The target is a bacterial mRNA interferase with this sequence: MELNRGDIVIVNLYPKKGDEVGKIRPAVIISGNDENSILDTVILLPFSTDLLDDMFPYRLRIEKRDNLKENSDILINQIRTLSKTRIKEKIAKLSNEEYDLVIQALCKNFQ

The starting binder is an antibody Fv with these heavy and light variable domains: VH: QVQLVQSGAEVKKPGSSVKVSCKASGYTSDYVYFSWVRQAPGQGLEWIGGIQTVTLRRNYNAKFQGRVTITVDKSTTTAYMELSSLRSEDTAVYFCARANLERLILGMDVWGQGTTVTVSS VL: DIQMTQSPSSLSASVGDRVTITCKASQSIKNLLAWYQQKPGKAPKFLIYAASNLASGVPDRFSGSGSGTDFTLTISSLQPEDFATYFCQQLPRTPYTFGQGTKLEIK

The predicted pose of the binder on its target:
């Protein structure tokens, strides 16, 4: 499965550790395409349908699209590196503008 | 320092619309949240809605959903609130306020002077 | 919606008194509560954030406490300029509701 930055995928986050999100849920690939093609892992951010308003830059609201059936928040502060074997399928994609907001939020949160 | 200056008082007839402006000066970050709050005579504070300047995502109190539009013009650093289908109970002072989103919304740390909107025949 | 209930709705006190005002949320808001002071004809003034932290320029006679659903604003020694109406506001969920206010008057 070819994985590109901004792809929204179904991922297995089990087992859960502490206050981390778990379960099978949507996530967005944020690692670069060269890294995604070469390494055994990807870097991603999980989604939640438990929506919280005005949480940017800790969350980014995205509308349902394609096979992402529910409006969701991208959990910017729950970054994960996972084996590609945990990725089940691609279901949607971020727009370039949305991807840029995600990267902006990540960078802001480390400043 | 950041100051919020609002447009002047308005007298409106029922059924009309009003658009209040809120110009920010001393603005130092793209990561702010503009909020609109109203206060009817002798009453408390009522949150109307807000807009985040980076994402342009809007949230409205359901009480005003369908009658309120909140926008921002980044080039002039001016927030706007438009309230349509005005009624006499919309008579109030309308405040803009901002929150700095560097971390979380922790409160409205800067407030405009308020704009009196009077709705009467 | 999260309802915020303040008590008392009004309070009479003298200069130098210790004053407490309470705010109760209809569900847990952790510590994401702000306090504001408002004088007649003026905009609210930001007083306390995250339940217990003083905003810039606020005198240290003001303090806040609480978490979850129950919150308190305390003025340790009331000054003439502290006679005002005080509002709490919850901030984790829209609509960002205010309490109904507590009017602090001269006895």
């Amino acid at each position: 499965m070819e994985l590109n930055r901004g792809d929204i995928v179904i991922v297995n986050l089990y087992p859960k550790k502490g206050d981390e999100v778990g379960k099978i849920r949507p996530a967005v690939i944020i690692s670069g395409n060269d890294e995604n093609s070469i390494l055994d892992t990807v870097i991603l951010l999980p989604f939640s349908t438990d929506l919280l308003d005005d949480m940017f830059p800790y969350r980014l609201r995205i509308e349902k699209r394609d096979n992402l059936k529910e409006n969701s928040d991208i959990l910017i502060n729950q970054i994960r590196t996972l084996s590609k074997t945990r990725i089940k399928e691609k279901i949607a994609k971020l727009s370039n503008e949305e991807y840029d907001l995600v990267i902006q939020a990540l960078c802001k949160n480390f400043q | 320092q950041v100051q919020l200056v609002q447009s002047g008082a308005e007298v409106k007839k029922p059924g009309s619309s009003v658009k209040v402006s809120c110009k920010a000066s001393g603005y130092t970050s793209d990561y702010v949240y503009f909020s609109w709050v109203r206060q009817a005579p002798g009453q408390g504070l009522e949150w109307i809605g807000g807009i985040q300047t980076v994402t342009l995502r809007r949230n409205y109190n359901a009480k005003f959903q369908g009658r309120v539009t909140i926008t921002v013009d980044k080039s002039t650093t001016t927030a706007y609130m438009e309230l349509s289908s005005l009624r006499s109970e919309d008579t109030a002072v309308y405040f803009c306020a901002r929150a700095n989103l560097e971390r979380l919304i922790l409160g409205m740390d800067v407030w405009g002077q308020g704009t009196t909107v009077t709705v009467s025949s | 919606d999260i309802q915020m209930t303040q008590s008392p709705s009004s309070l009479s006190a003298s200069v130098g008194d210790r004053v407490t005002i309470t705010c109760k949320a209809s569900q847990s808001i952790k510590n994401l509560l702000a306090w504001y002071q408002q004088k007649p004809g003026k905009a609210p003034k930001f007083l306390i954030y995250a339940a217990s932290n003083l905003a810039s320029g606020v005198p240290d006679r003001f303090s806040g406490s609480g978490s979850g659903t129950d919150f308190t604003l305390t003025i340790s020694s009331l000054q003439p300029e502290d006679f005002a109406t005080y509002f709490c506001q919850q901030l984790p969920r829209t609509p960002y509701t205010f309490g109904q206010g507590t009017k602090l008057e001269i006895k």

The site centres on a target loop running from Asp50 to Tyr58, where acidic Asp53 and Asp54 lie beside the more hydrophobic Met55, Phe56 and Tyr58. The target's Arg61 and Glu63, and its helix residues Gln104 and Lys108, also meet the antibody. Binder residues are always marked heavy or light, and numbering is sequential along each chain, without an antibody numbering scheme.

All structures and binding outcomes here are computational estimates, and none has been measured. Each mutant is made from the best design so far, called the parent, and compared with it.

The first mutant has methionine in place of heavy Thr55, a CDR-H2 residue that rests against target Phe56. With this change, predicted binding comes out weaker than for the parent. The methionine cannot be placed reliably, so its contacts are unknown. A long side chain may fit poorly where the compact threonine sits, and the parent is kept.

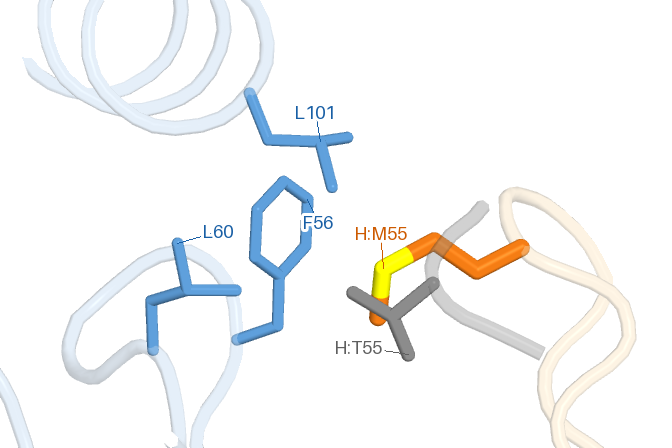
Methionine (orange) in place of heavy Thr55 (gray), with target Phe56, Leu60 and Leu101 (blue). Only one of the repeated predictions is pictured each time, with dashes for its possible hydrogen bonds; the text counts only contacts that most of the models share.

Next comes methionine in place of light Arg93, in CDR-L3, which only grazes target Leu51 and Leu52. When binding is assessed, this mutant is predicted to bind about as strongly as the parent. The methionine brushes target Leu52 and Asp53, while contacts shift in CDR-H3 and at light Pro92. One marginal contact seems to replace another, and the change is not carried forward.

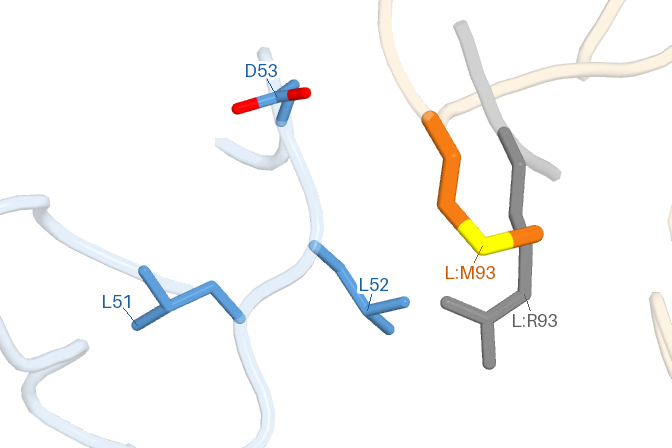
Methionine in place of light Arg93, with target Leu51, Leu52 and Asp53.

Heavy Asn59, in CDR-H2, lies against target Asp53 and hydrogen-bonds to target Asp54. When you put aspartate in its place, predicted affinity falls. No dependable structure emerges, but chemistry suggests a reason: aspartate lacks the amide's hydrogen-bond donor and brings a negative charge toward two others. The asparagine stays.

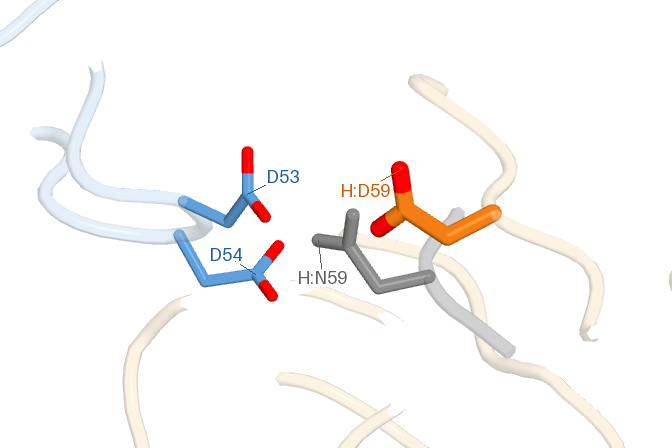
Aspartate in place of heavy Asn59, with target Asp53 and Asp54.

Now consider serine in place of heavy Tyr33, a CDR-H1 residue that presses on target Asp54 and hydrogen-bonds to it. Provided the serine is present, the binder's hold is expected to tighten. Serine itself hardly reaches Asp54, and heavy Asn59 and heavy Ile105 lose contacts with that target residue. However, heavy Leu101 now packs against it, and light Pro92 meets target Leu52 and makes a backbone-to-backbone hydrogen bond with target Asp53. Removing the bulky ring may let the target loop settle against these neighbours. This mutant becomes the parent.

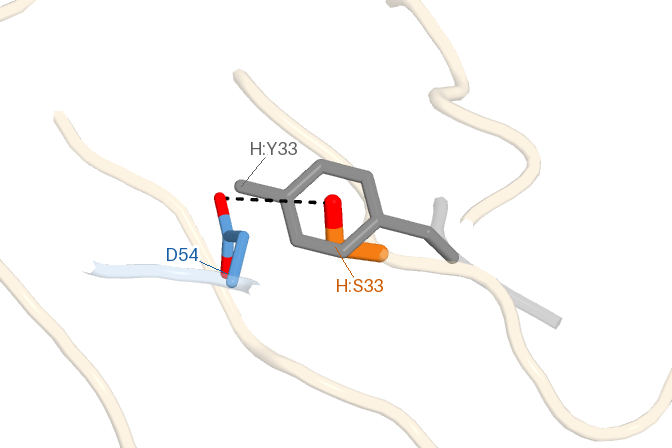
Serine in place of heavy Tyr33, with target Asp54.

In CDR-H3, heavy Arg103 makes only glancing contact with target Tyr58. With isoleucine in its place, the modelled hold on the target is essentially unchanged. Isoleucine finds no lasting contact, which suggests that neither side chain contributes much here. The parent keeps its arginine.

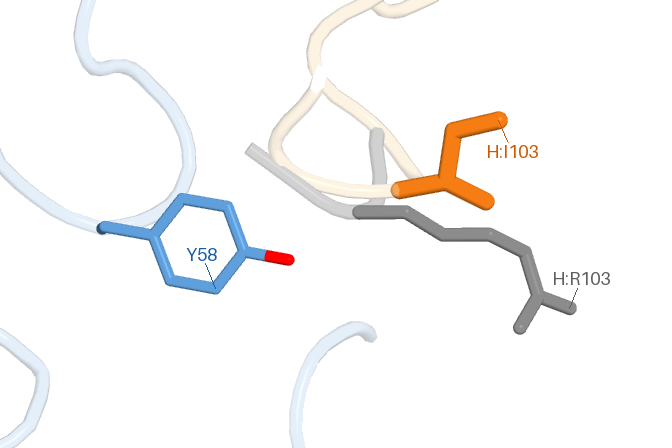
Isoleucine in place of heavy Arg103, with target Tyr58.

The next mutant carries tyrosine in place of heavy Gln52, which packs against target Phe56 from CDR-H2. With tyrosine, computed binding comes out far weaker than for the parent, and the new side chain has no trustworthy placement. Aromatic rings often pair well, but they need room, and this position probably offers too little. The change is dropped.

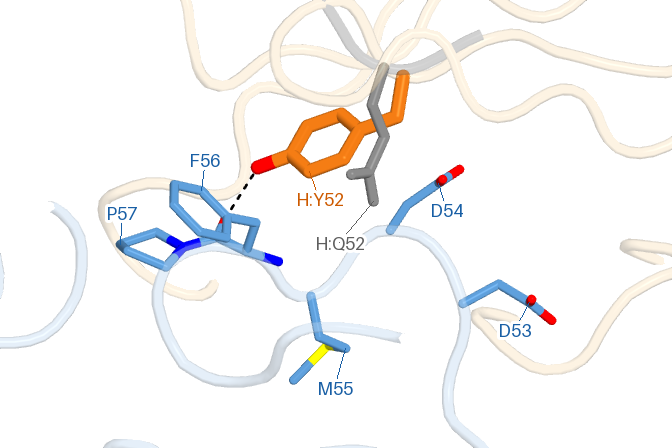
Tyrosine in place of heavy Gln52, with target Asp53 through Pro57.

Another mutant has arginine in place of heavy Ala99, a CDR-H3 residue with no persistent target contact. On assessment, it is predicted to bind more strongly than the parent. The arginine forms a salt bridge with target Asp54 and a hydrogen bond to that residue's backbone. Heavy Leu101 and heavy Leu104 gain backbone hydrogen bonds to target Tyr58, although some packing is lost elsewhere. The likely reason is that a long, positive side chain reaches an acid that alanine cannot. The new parent carries both heavy Ser33 and heavy Arg99.

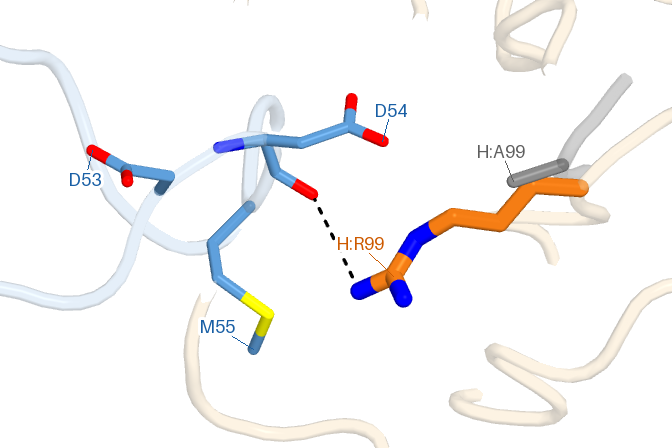
Arginine in place of heavy Ala99, with target Asp53, Asp54 and Met55.

In this parent, heavy Ser33 hydrogen-bonds to target Asp54. When you put aspartate in place of that serine, predicted affinity falls sharply. The new carboxylate sits close to the target's, and heavy Arg99 loses its salt bridge. Repulsion and the lost charge pair probably outweigh the hydrogen bonds gained elsewhere along the loop. Serine is retained.

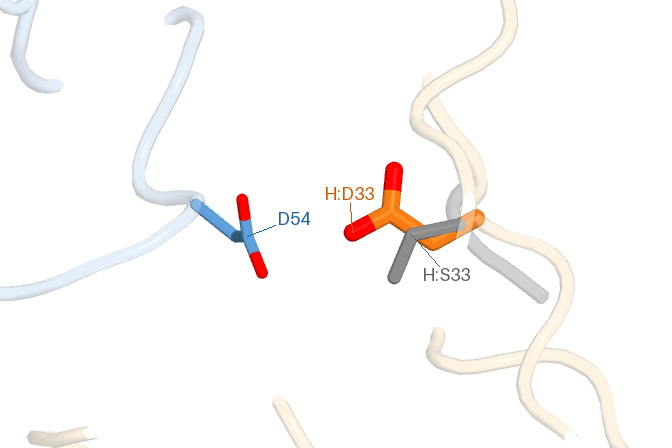
Aspartate in place of heavy Ser33, with target Asp54.

Heavy Leu101, in CDR-H3, hydrogen-bonds to target Tyr58 through its backbone. Provided glycine stands in its place, the hold is predicted to loosen. The backbone bond survives, but heavy Val54 no longer packs against target Phe56. The local contacts do not explain the result, though glycine may make the loop too flexible to support the surrounding interface. Leucine stays.

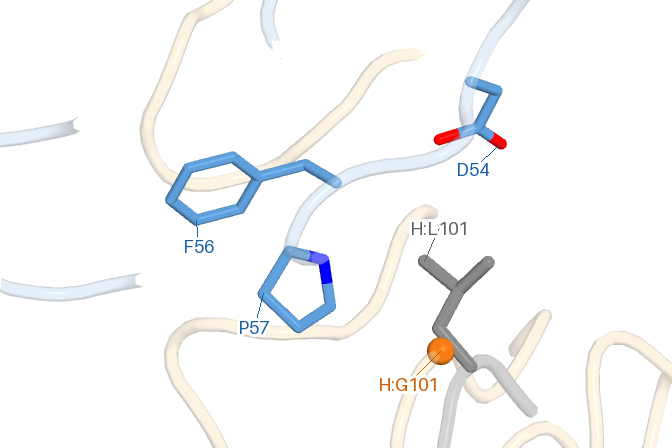
Glycine in place of heavy Leu101, with target Asp54, Phe56 and Pro57.

Heavy Gln52 lies against target Asp54 in the current parent. With leucine in place of this glutamine, the computed hold on the target loosens. Leucine touches the same aspartate, but heavy Ser33 loses its hydrogen bond there and heavy Thr55 leaves target Phe56, even as new bonds form to target Asp53. A nonpolar side chain is probably a poor neighbour for a carboxylate, covering it without offering a hydrogen bond. The parent stands.

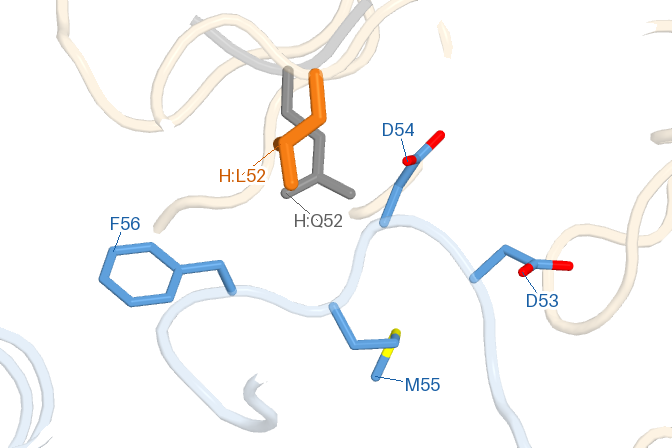
Leucine in place of heavy Gln52, with target Asp53, Asp54, Met55 and Phe56.

Now take valine in place of heavy Glu102, the CDR-H3 residue that forms a salt bridge with target Lys108. With valine, predicted binding comes out weaker than for the parent. Valine merely skims target Tyr58, and hydrogen bonds from heavy Ser33 and heavy Leu101 disappear as other contacts rearrange. Losing the charge pair with the helix is the simplest explanation, and glutamate is kept.

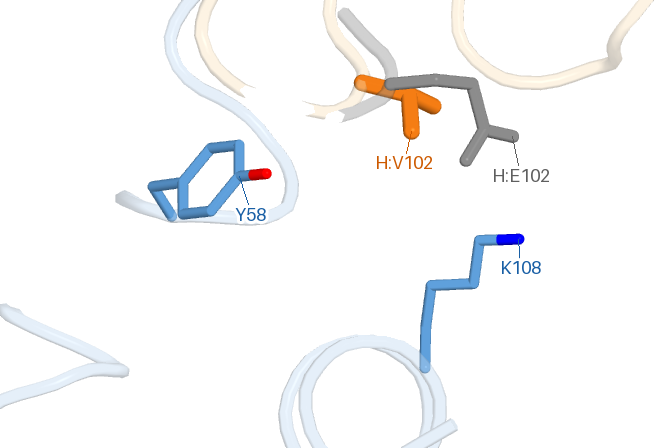
Valine in place of heavy Glu102, with target Tyr58 and Lys108.

The next change puts lysine in place of heavy Gln52, beside target Asp54. Assessed against the parent, this mutant is expected to bind far less strongly. Its structure is too uncertain to show why. Opposite charges attract, but lysine may be too long for this spot, and heavy Arg99 already supplies a positive partner for the aspartate. The change is set aside.

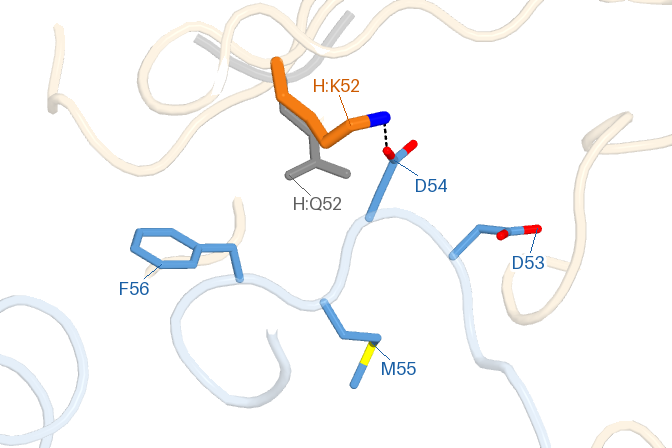
Lysine in place of heavy Gln52, with target Asp53, Asp54, Met55 and Phe56.

Heavy Leu104, in CDR-H3, both packs against target Tyr58 and makes a backbone hydrogen bond to it. When you put glycine in its place, modelled affinity falls. Only faint contact with the tyrosine remains, and heavy Ser33 and heavy Arg99 each lose a hydrogen bond to target Asp54, though heavy Gln52 gains one. Leucine likely provides a hydrophobic surface for the ring while steadying its own loop. It remains in the parent.

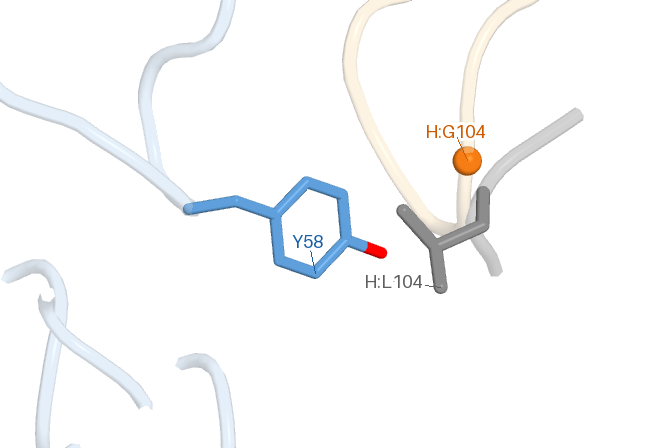
Glycine in place of heavy Leu104, with target Tyr58.

Consider asparagine in place of heavy Ser33, whose hydrogen bond goes to target Asp54. Provided asparagine is present, the hold is expected to loosen. The amide scarcely contacts the aspartate, and heavy Arg99 loses its salt bridge, although light Lys30 gains one with target Asp50. Taken with tyrosine and aspartate, this suggests that side chains larger than serine disturb the fit here. Serine is kept.

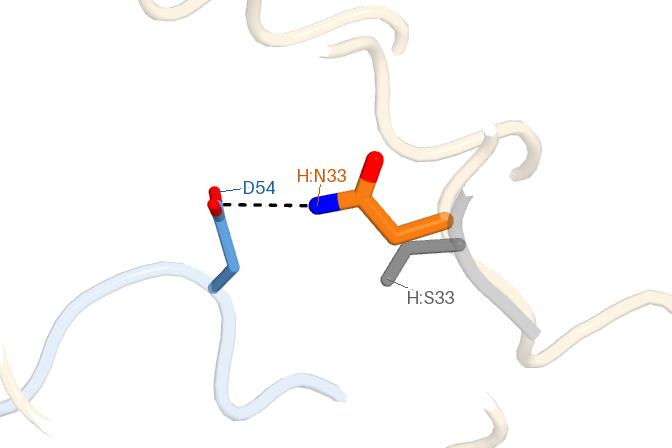
Asparagine in place of heavy Ser33, with target Asp54.

Another mutant has asparagine in place of heavy Gln52, which rests on target Asp54. With this change, the predicted hold on the target tightens. Asparagine hydrogen-bonds both to that aspartate and to the backbone of target Phe56. Being one methylene shorter appears to put the amide where it can bond, and a preference for a compact polar group also fits the results with tyrosine, leucine and lysine. The change is carried forward.

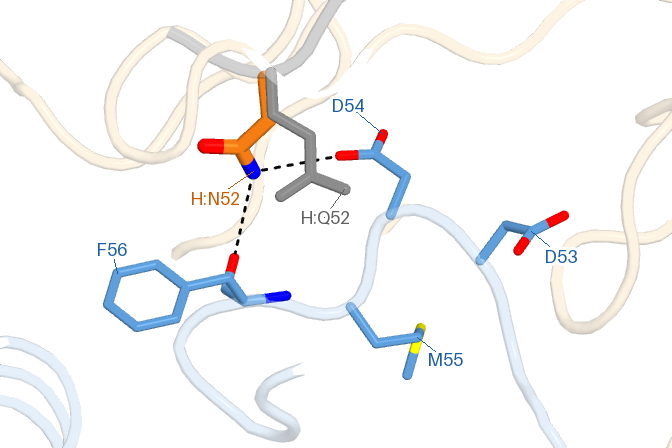
Asparagine in place of heavy Gln52, with target Asp53, Asp54, Met55 and Phe56.

The best design overall combines serine in place of heavy Tyr33, asparagine in place of heavy Gln52 and arginine in place of heavy Ala99. Its interface is modelled with confidence, and it is predicted to bind far more strongly than the starting antibody. Its sequence is: VH: QVQLVQSGAEVKKPGSSVKVSCKASGYTSDYVSFSWVRQAPGQGLEWIGGINTVTLRRNYNAKFQGRVTITVDKSTTTAYMELSSLRSEDTAVYFCARRNLERLILGMDVWGQGTTVTVSS VL: DIQMTQSPSSLSASVGDRVTITCKASQSIKNLLAWYQQKPGKAPKFLIYAASNLASGVPDRFSGSGSGTDFTLTISSLQPEDFATYFCQQLPRTPYTFGQGTKLEIK

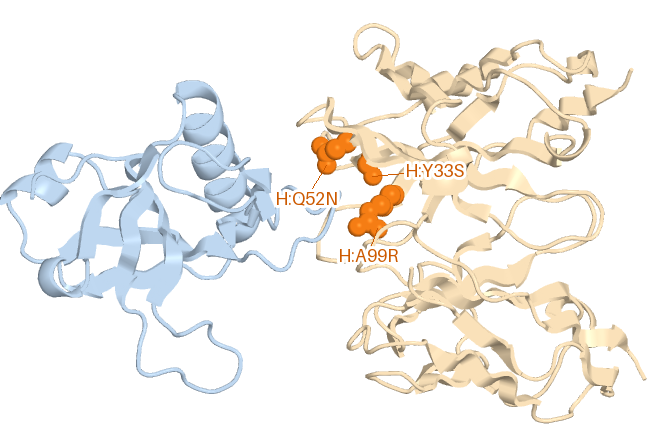
The whole final complex, with the target pale blue, the binder pale orange and the side chains that differ from the start as orange spheres.

The predictions favor a binder organized around target Asp54, with a small hydroxyl at heavy position 33, a short neutral amide at heavy 52 and a long, positive arginine at heavy 99. Neighbouring target Asp53 is met by the neutral polar residues heavy Asn59, light Thr94 and light Tyr96. Around this polar centre, heavy Tyr31, heavy Val54 and heavy Thr55 cover target Phe56, hydrophobic heavy Leu104 lies against target Tyr58, and acidic heavy Glu102 pairs with target Lys108. Heavy 103 and light 93 appear more forgiving, though each is probed with only one substitution.

The same predictions argue against acids at heavy 33 or 59, where they face the target's aspartates, and against removing the acid that faces target Lys108. They also disfavor bulky, nonpolar or long charged side chains at heavy 52, methionine at heavy 55, and glycine at heavy 101 or 104. In these models, the target is best served by hydrogen-bond donors of just the right length around its acidic loop, with firm packing on the aromatic rings beside it.